# Editing a nanobody against PilT

The target is the twitching motility protein PilT from Candidatus Thermoplasmatota, or possibly one domain of it. The binder is a 122-residue nanobody.

Target sequence: MSRMINHTSPIVGGLVKVVLDTNALLAPFSRGIWLEDELQRVLGGVEIYVPSSVLEELRRLSGGMPEARAALLLASRYRTVEVSGRGDEGVLEAASRLGAVLVTNDARLRAEARRRGIRVAFLRTMSRLEVEG

Starting binder: QVQLVESGGGSVQPGESLRLSCQASGRIDSIFWKAWYRQAPGKQRELVARILMSGKLIYGDSAWGRFTISRDNTRNTVYLQMTSLNVEDTAVYYCNGLFLVSVEEAEIYPYWGRGTQVTVSS

Predicted complex (target, then binder):
């Protein structure tokens, strides 16, 4: 159980970039899913990005939600991508710019991602991700 | 940093019961959830049961109606009570959990035990 992919991305052809929305960062705590393992299973090696708008939302939530404070700590392990849009637009902006898979369960955001040709990973069950697009 | 140790496995006959225990040790600031998984020969590892920090219980399909997860927060221990065991329950059972650990810097990380064998044979 000791082999782990560290923060420095090794040269493995085709690392998949992923962008997390707010609820994806909360899922490890609210749903009991370890998102890194699920991403590895469905996409292989990944580079995880968090839009600046998502970090700001988590900061606002952290005053009243312990899970948001934990999610902020988790997010500090990942790369930040600066975005100008707020909410869904910030997340879509990041995914488009990076050519990344968007991780979200929000139905409205999934539909908009599909319209823009952005691949989506979403939780079908309590513990399993699936990819569409 | 965190060590999970399972106990209570063994060999039993169909219809019998077993209680598995998993004790967590190390420097643990918070426990977000604990779970039991199992892996039978030739099969993928599957969720048996999970208990979230809130106390919410989640059961996998194989455990429905026969297995109960519980915890003792004062002893950092999680249990799996298994009843009406059958030969298809033969597997290695693993304890797993998500923990906040602050040794030098705060870190959130999942940990796995080494597993305990349960064998149900007629």
């Amino acid at each position: 159980m000791s082999r782990m992919i560290n923060h420095t991305s090794p040269i493995v052809g085709g690392l998949v970039k992923v962008v997390l929305d707010t609820n994806a960062l909360l899922a490890p705590f609210s749903r009991g899913i370890w998102l890194e393992d699920e991403l590895q299973r469905v996409l292989g090696g990944v580079e995880i990005y968090v839009p600046s708008s998502v970090l700001e939302e988590l900061r606002r939530l952290s005053g009243g939600m312990p899970e948001a404070r934990a999610a902020l700590l988790l997010a500090s392990r990942y790369r930040t991508v600066e975005v100008s849009g707020r909410g869904d637009e910030g997340v879509l902006e990041a995914a488009s710019r990076l050519g990344a898979v968007l991780v979200t369960n929000d139905a409205r955001l999934r539909a908009e991602a599909r319209r823009r040709g952005i691949r989506v990973a979403f939780l079908r069950t309590m513990s399993r991700l699936e990819v569409e697009g | 940093q965190v060590q999970l140790v399972e106990s209570g496995g063994g060999s039993v006959q169909p219809g019998e019961s077993l209680r598995l225990s998993c004790q967590a040790s190390g420097r643990i600031d918070s426990i977000f959830w604990k779970a039991w998984y199992r892996q039978a020969p030739g099969k993928q590892r599957e969720l048996v049961a999970r208990i979230l920090m809130s106390g919410k219980l989640i059961y996998g399909d194989s455990a429905w109606g026969r297995f109960t997860i519980s915890r003792d927060n004062t002893r950092n221990t999680v249990y799996l009570q298994m009843t009406s065991l059958n030969v298809e329950d033969t597997a290695v059972y693993y304890c797993n959990g998500l923990f906040l650990v602050s040794v030098e810097e705060a870190e959130i990380y999942p940990y796995w035990g080494r597993g305990t064998q349960v064998t149900v044979s007629s």

The site combines helix residues of the target, including Pro28, Phe29, Ala70, Leu73 and Arg77, with loop residues such as Gly32, Trp34 and Met126. The nanobody meets it mainly through its binding loops, CDR1, CDR2 and CDR3. Numbering is sequential along each chain and follows no antibody scheme.

All structures, and all verdicts on whether binding rises, falls or holds, are computed rather than measured. Each mutant is made from and compared with the parent sequence, meaning the best design so far.

## 1. L98T

Problem: Should L98T be considered a downgrade from the parent sequence?

Solution: Yes, a large predicted downgrade. Leu98 in CDR3 rests against the target's Pro28, Phe29 and Trp34. Threonine is shorter and more polar, so it probably covers this hydrophobic patch poorly. The mutant cannot be placed reliably on the target, leaving its contacts unknown.

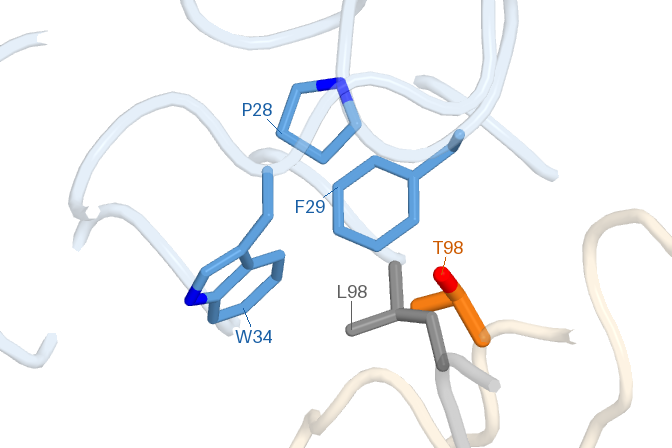
L98T beside target Pro28, Phe29 and Trp34, with the old side chain gray, the new one orange and target residues blue. Each close-up shows one of several predicted models, with close polar atoms joined by dashes; some don't hold up in repeat predictions, and the text doesn't count them.

## 2. K34M+I58D

Problem: Does K34M+I58D weaken or strengthen the binder's grip?

Solution: It strengthens the predicted grip, and this mutant becomes the parent sequence. Binder position 34 in CDR1 has no lasting target contact as lysine or methionine. In CDR2, Asp58 lies against target Met126, as isoleucine does, while binder Ile108 gains contact with target Trp34. That extra packing may help, but neither edit can be credited alone.

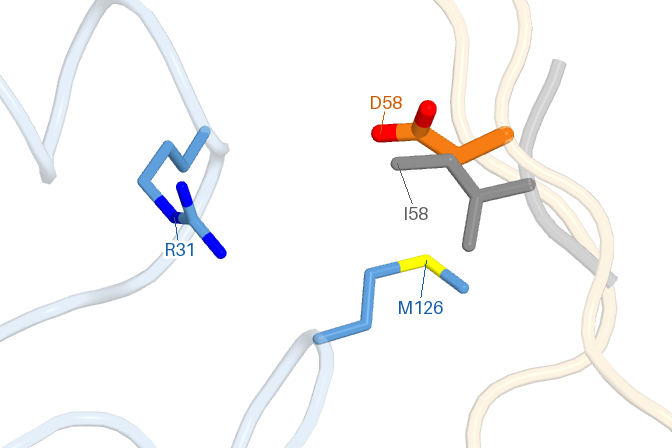
I58D with target Arg31 and Met126.

## 3. P110N

Problem: Is P110N worth making?

Solution: Probably not; binding is predicted to fall. Pro110 in CDR3 sits against target Trp34, and asparagine keeps that contact. A polar amide is plausibly a poorer partner for the aromatic ring than proline's nonpolar carbons.

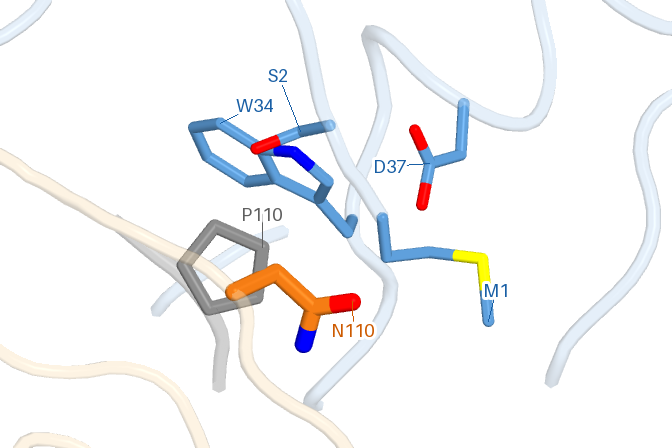
P110N with target Met1, Ser2, Trp34 and Asp37.

## 4. L98F

Problem: How does binding shift, if at all, with L98F?

Solution: Predicted binding shifts downward. Phe98 in CDR3 keeps target Pro28 and Phe29 but loses Trp34, and the binder moves. Binder Asp29 gains a salt bridge to target Arg69, and binder Phe32 reaches target Pro66 and Glu67. However, binder Arg50 loses its hydrogen bond to the target's Arg31 backbone, and binder Ile108 leaves target Trp34. The ring seems to fit this spot less well than leucine.

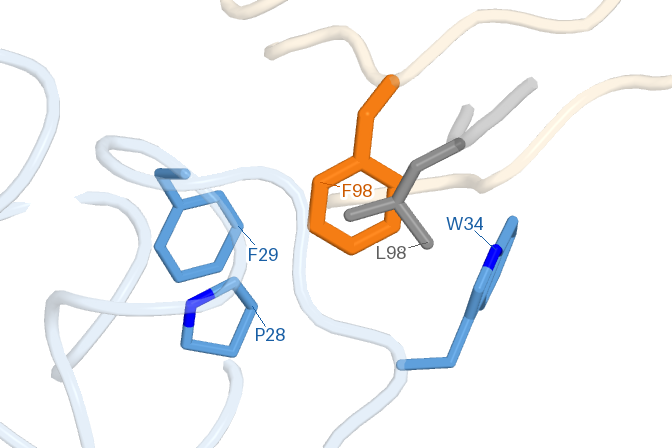
L98F with target Pro28, Phe29 and Trp34.

## 5. R50L

Problem: Is R50L a downgrade from the parent sequence?

Solution: No, it is predicted to be a lateral move, and the parent sequence stays. Arg50 in CDR2 hydrogen-bonds to the target backbone at Arg31 and Gly32. Leucine gives up those bonds but still touches Gly32, while binder Leu52 picks up target Ser30. Either the bonds add little or the new packing offsets their loss.

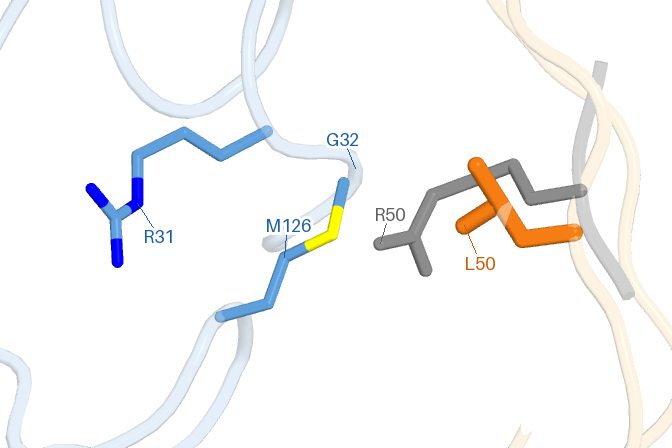
R50L with target Arg31, Gly32 and Met126.

## 6. F32S+Y111S

Problem: Does F32S+Y111S loosen or tighten the hold on the target?

Solution: It greatly loosens the modelled hold. Phe32 in CDR1 lies against target Phe29 and Ala70, whereas serine only grazes Phe29. Position 111 in CDR3 has no persistent contact before or after. Lost hydrophobic packing is a plausible cause, though the edits are not separated and Y111S may contribute.

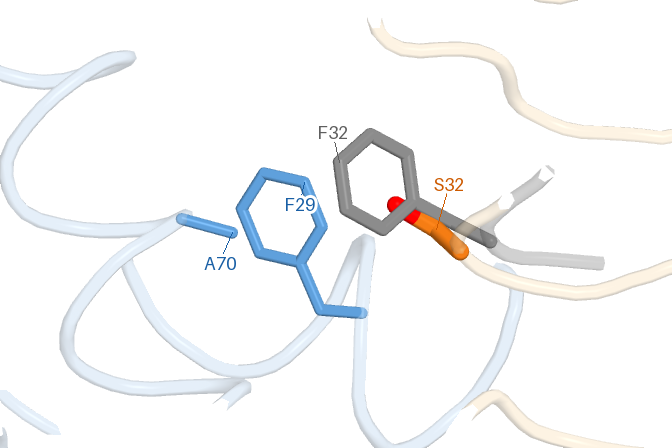
F32S with target Phe29 and Ala70.

## 7. P110D

Problem: What about P110D: is it worthwhile?

Solution: Probably not; binding is predicted to fall steeply. Asp110 in CDR3 still meets target Trp34, but the binder repositions. Its Trp33 gains target Trp34, while its Arg50, Asp58 and Leu98 lose target Arg31, Met126 and Pro28, respectively. As with asparagine, polarity seems unwelcome here, and a charge may be costlier still to shield from water.

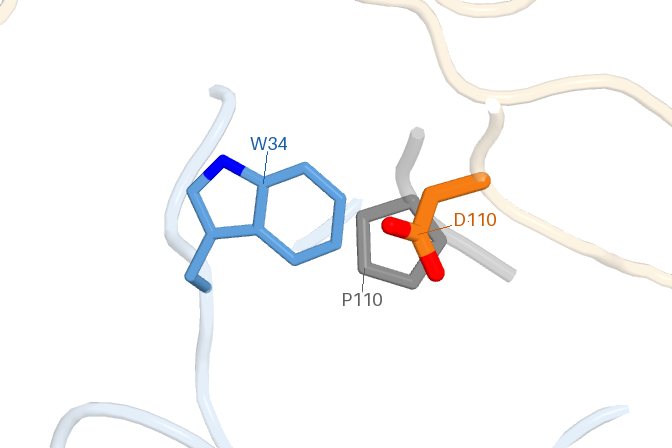
P110D with target Trp34.

## 8. F32W+R50Y

Problem: Which way, if any, does F32W+R50Y move binding?

Solution: Computed binding moves down. Trp32 in CDR1 keeps target Phe29 and Ala70 and adds Pro66 and Glu67. Tyr50 in CDR2 trades arginine's hydrogen bonds for packing across target Arg31, Gly32 and Met126. Binder Trp33, Leu47 and Leu52 gain target Ile33, Ser127 and Ser30, respectively, but binder Ile108 loses target Trp34. The larger rings may disturb the central fit, though neither can be blamed alone.

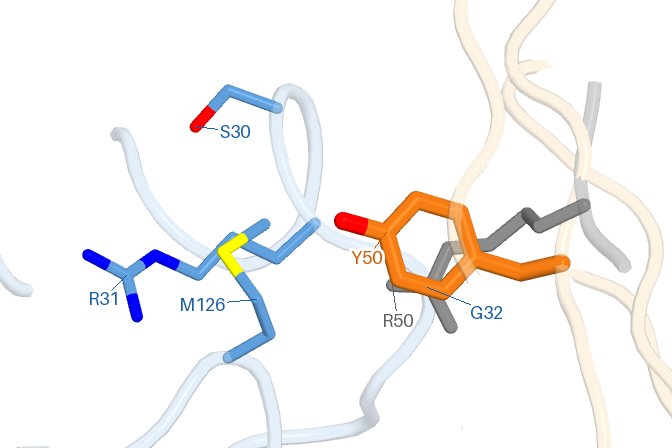
R50Y with target Ser30, Arg31, Gly32 and Met126.

## 9. L100F

Problem: Should L100F count as a step down from the parent sequence?

Solution: Yes, a step down in predicted binding. Leu100 in CDR3 only brushes target Leu73, and phenylalanine makes fuller contact with it. Such hydrophobic packing would ordinarily seem helpful, so the contacts do not explain the result.

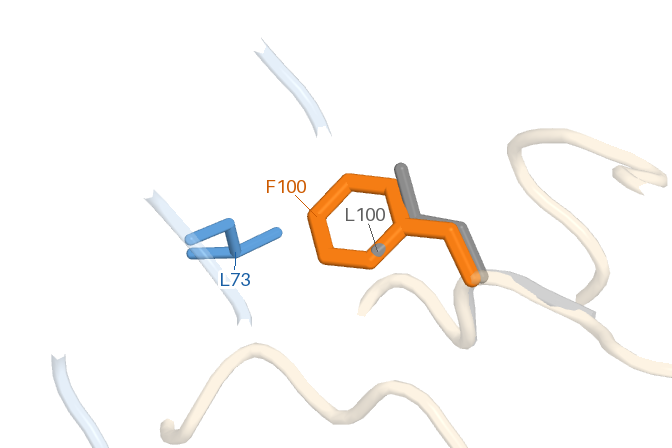
L100F with target Leu73.

## 10. Y111E

Problem: Is the grip weaker or stronger with Y111E?

Solution: Weaker, by prediction. Tyr111 in CDR3 has no settled contact with the target. Glutamate skims target Met1 and Arg3, and binder Arg50 gains a hydrogen bond to the target's Met126 backbone. These changes do not account for the loss; tyrosine may instead support the binder's own loop.

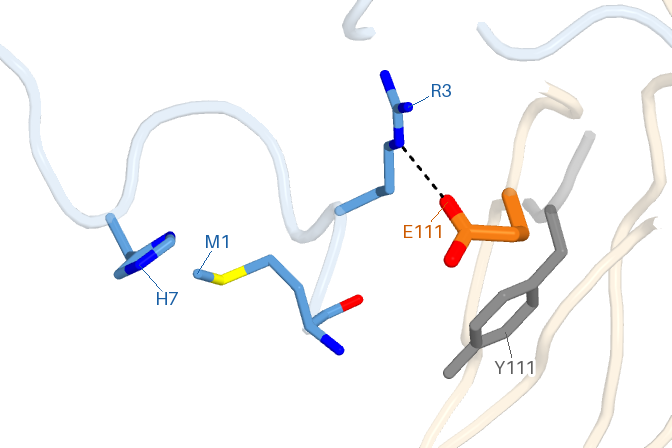
Y111E with target Met1, Arg3 and His7.

## 11. Y109E

Problem: Would Y109E be worth adopting?

Solution: Probably, yes. A gain in binding is predicted, and this mutant becomes the parent sequence. Tyr109 in CDR3 has no stable target contact, whereas glutamate forms a salt bridge with target Arg77. Binder Ala106 also settles against that arginine, although binder Arg50 loses its bond to the target's Gly32 backbone. Pairing opposite charges beside the hydrophobic patch likely explains the gain.

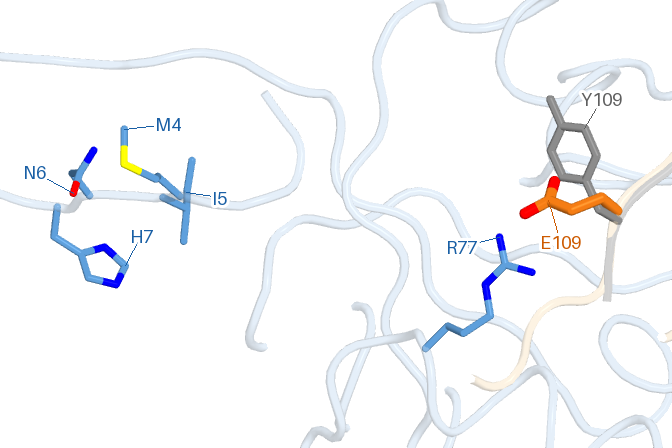
Y109E with target Met4, Ile5, Asn6, His7 and Arg77.

## 12. F32L+I108M

Problem: How does binding respond, if at all, to F32L+I108M?

Solution: Predicted binding is essentially unchanged, so neither edit is kept. Leu32 in CDR1 holds target Phe29 but loses Ala70. Met108 in CDR3 preserves isoleucine's contacts with target Phe29, Trp34, Leu73 and Leu74, and its backbone still bonds to Arg77. Binder Leu52 gains target Arg31, binder Met53 gains target Phe29 and Pro66, and binder Leu98 loses target Pro28. These hydrophobic replacements appear tolerable, at least together.

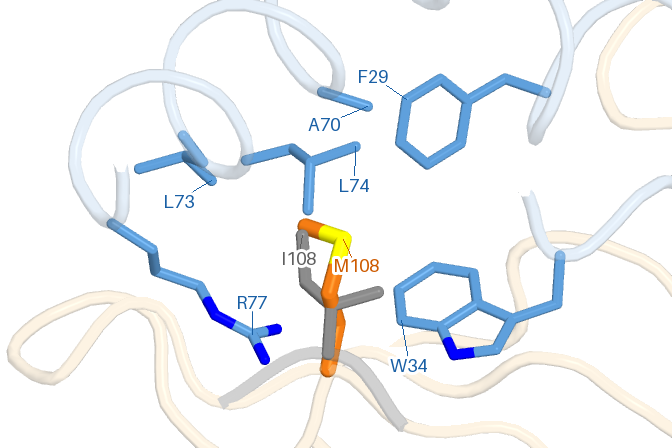
I108M with target Phe29, Trp34, Ala70, Leu73, Leu74 and Arg77.

## 13. W33F

Problem: Does W33F amount to a downgrade from the parent sequence?

Solution: No, it is a predicted upgrade and becomes the parent sequence. Phe33 in CDR1 gives up tryptophan's hydrogen bond to the target's Pro28 backbone but stays against Gly32. Binder Arg50 gains bonds to the target backbone at Gly32 and Met126, and binder Leu52 meets target Arg31. The smaller ring may let CDR2 sit more snugly.

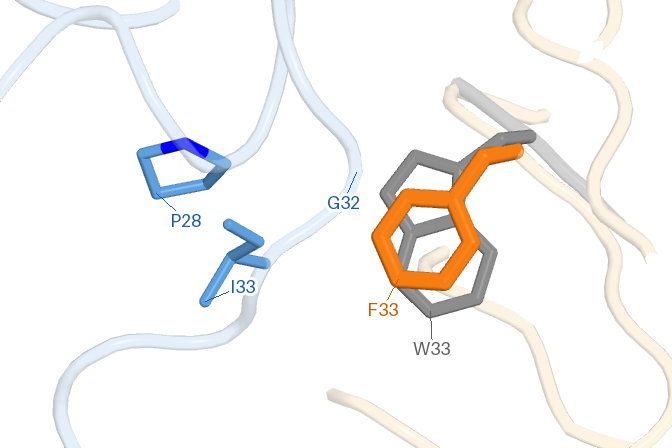
W33F with target Pro28, Gly32 and Ile33.

## 14. L52Q

Problem: Does L52Q weaken or strengthen the hold on the target?

Solution: It sharply weakens the predicted hold. Gln52 in CDR2 keeps leucine's contact with target Arg31 and adds a hydrogen bond to its backbone, so the contacts alone do not explain the drop. One possibility is that partly burying a polar amide costs more than the bond returns.

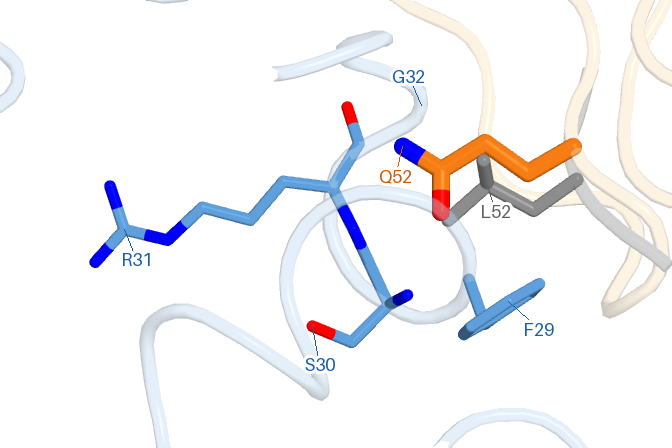
L52Q with target Phe29, Ser30, Arg31 and Gly32.

## 15. L98F

Problem: Is L98F worth making now that the parent sequence carries Y109E+W33F?

Solution: Probably not; a large fall in binding is predicted. This time Phe98 in CDR3 retains target Pro28, Phe29 and Trp34. However, binder Arg50 loses its bond to target Met126, and binder Ala106 loses both target Leu73 and its backbone bond to target Arg77. The bulkier ring again seems to be accommodated at the expense of other contacts.

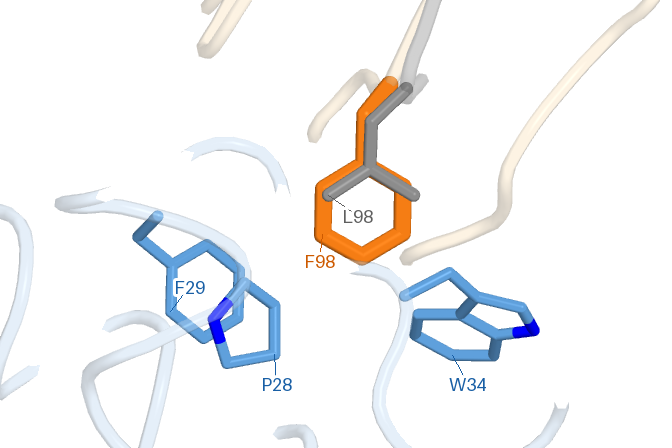
L98F with target Pro28, Phe29 and Trp34.

## 16. P110L

Problem: What shift in binding, if any, comes with P110L?

Solution: Essentially none is predicted, and the parent sequence stays. Leu110 in CDR3 rests on target Trp34 as proline does. Binder Leu100 gains target Leu73, while the backbone of binder Ala106 loses its bond to target Arg77. Set beside asparagine and aspartate, leucine suggests that nonpolar character matters more here than proline's rigidity.

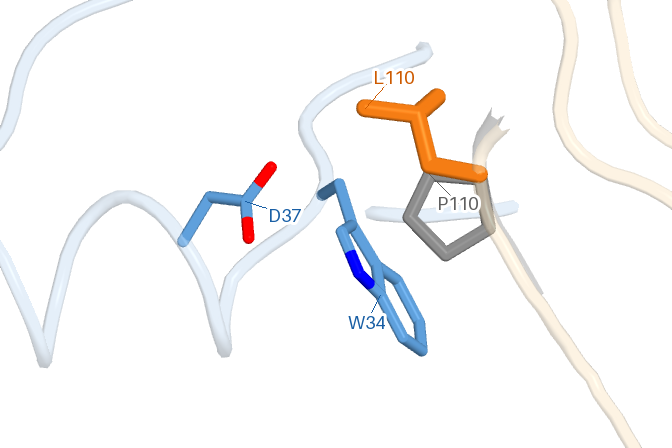
P110L with target Trp34 and Asp37.

## 17. L98N

Problem: Should L98N be regarded as a downgrade from the parent sequence?

Solution: Yes, a large one in predicted binding. Asn98 in CDR3 keeps target Phe29 but loses Pro28 and Trp34. The binder shifts, its Arg50 loses the bond to target Met126, and its Ala106 parts from target Arg77. Like threonine, this smaller polar residue probably cannot stand in for leucine on a hydrophobic surface.

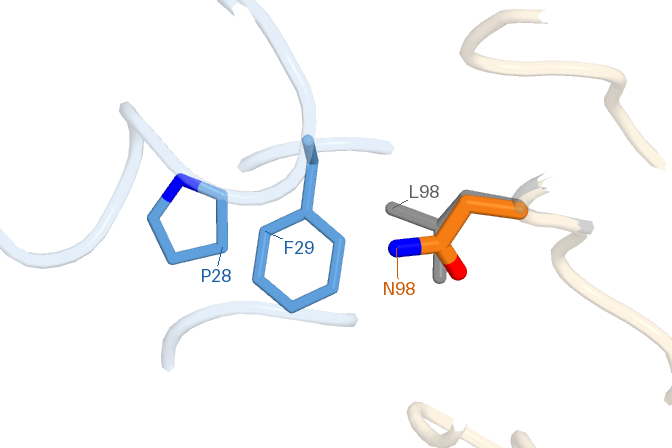
L98N with target Pro28 and Phe29, the old binder superimposed on the new pose.

## The resulting design

The best design is mutant 13, which carries W33F+K34M+I58D+Y109E. It is predicted to bind far better than the starting design, and its interface is modelled with confidence.

Final binder: QVQLVESGGGSVQPGESLRLSCQASGRIDSIFFMAWYRQAPGKQRELVARILMSGKLDYGDSAWGRFTISRDNTRNTVYLQMTSLNVEDTAVYYCNGLFLVSVEEAEIEPYWGRGTQVTVSS

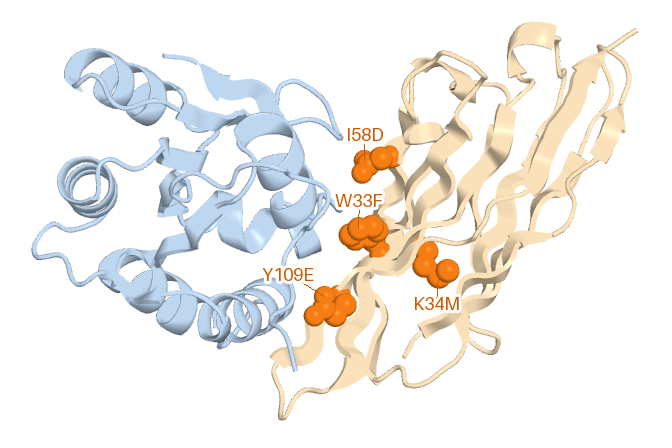
The whole final complex, with the target pale blue, the binder pale orange and side chains that differ from the start as orange spheres.

## What this target wants from a binder

The predictions favor well-fitted hydrophobic side chains over the target's Pro28, Phe29, Trp34 and Leu73. Binder position 98 does best with leucine, ahead of both smaller polar residues and phenylalanine. Position 110 suits nonpolar proline or leucine. Binder Phe32 and Ile108 complete this surface, and leucine and methionine are tolerated there as a pair.

Around that core, the predictions favor binder Glu109 opposite target Arg77, Phe33 over tryptophan against target Gly32, and Leu52 over glutamine beside target Arg31. Binder Met34 and Asp58 are supported only in combination. Binder Arg50 bonds to the target backbone, although leucine does about as well in the parent sequence where it is tested.

The predictions argue against polar replacements at binder positions 52, 98 and 110, phenylalanine at 98 or 100, and glutamate at 111. They also caution against choosing an edit simply because it adds contacts, since extra packing or a new hydrogen bond can accompany weaker predicted binding.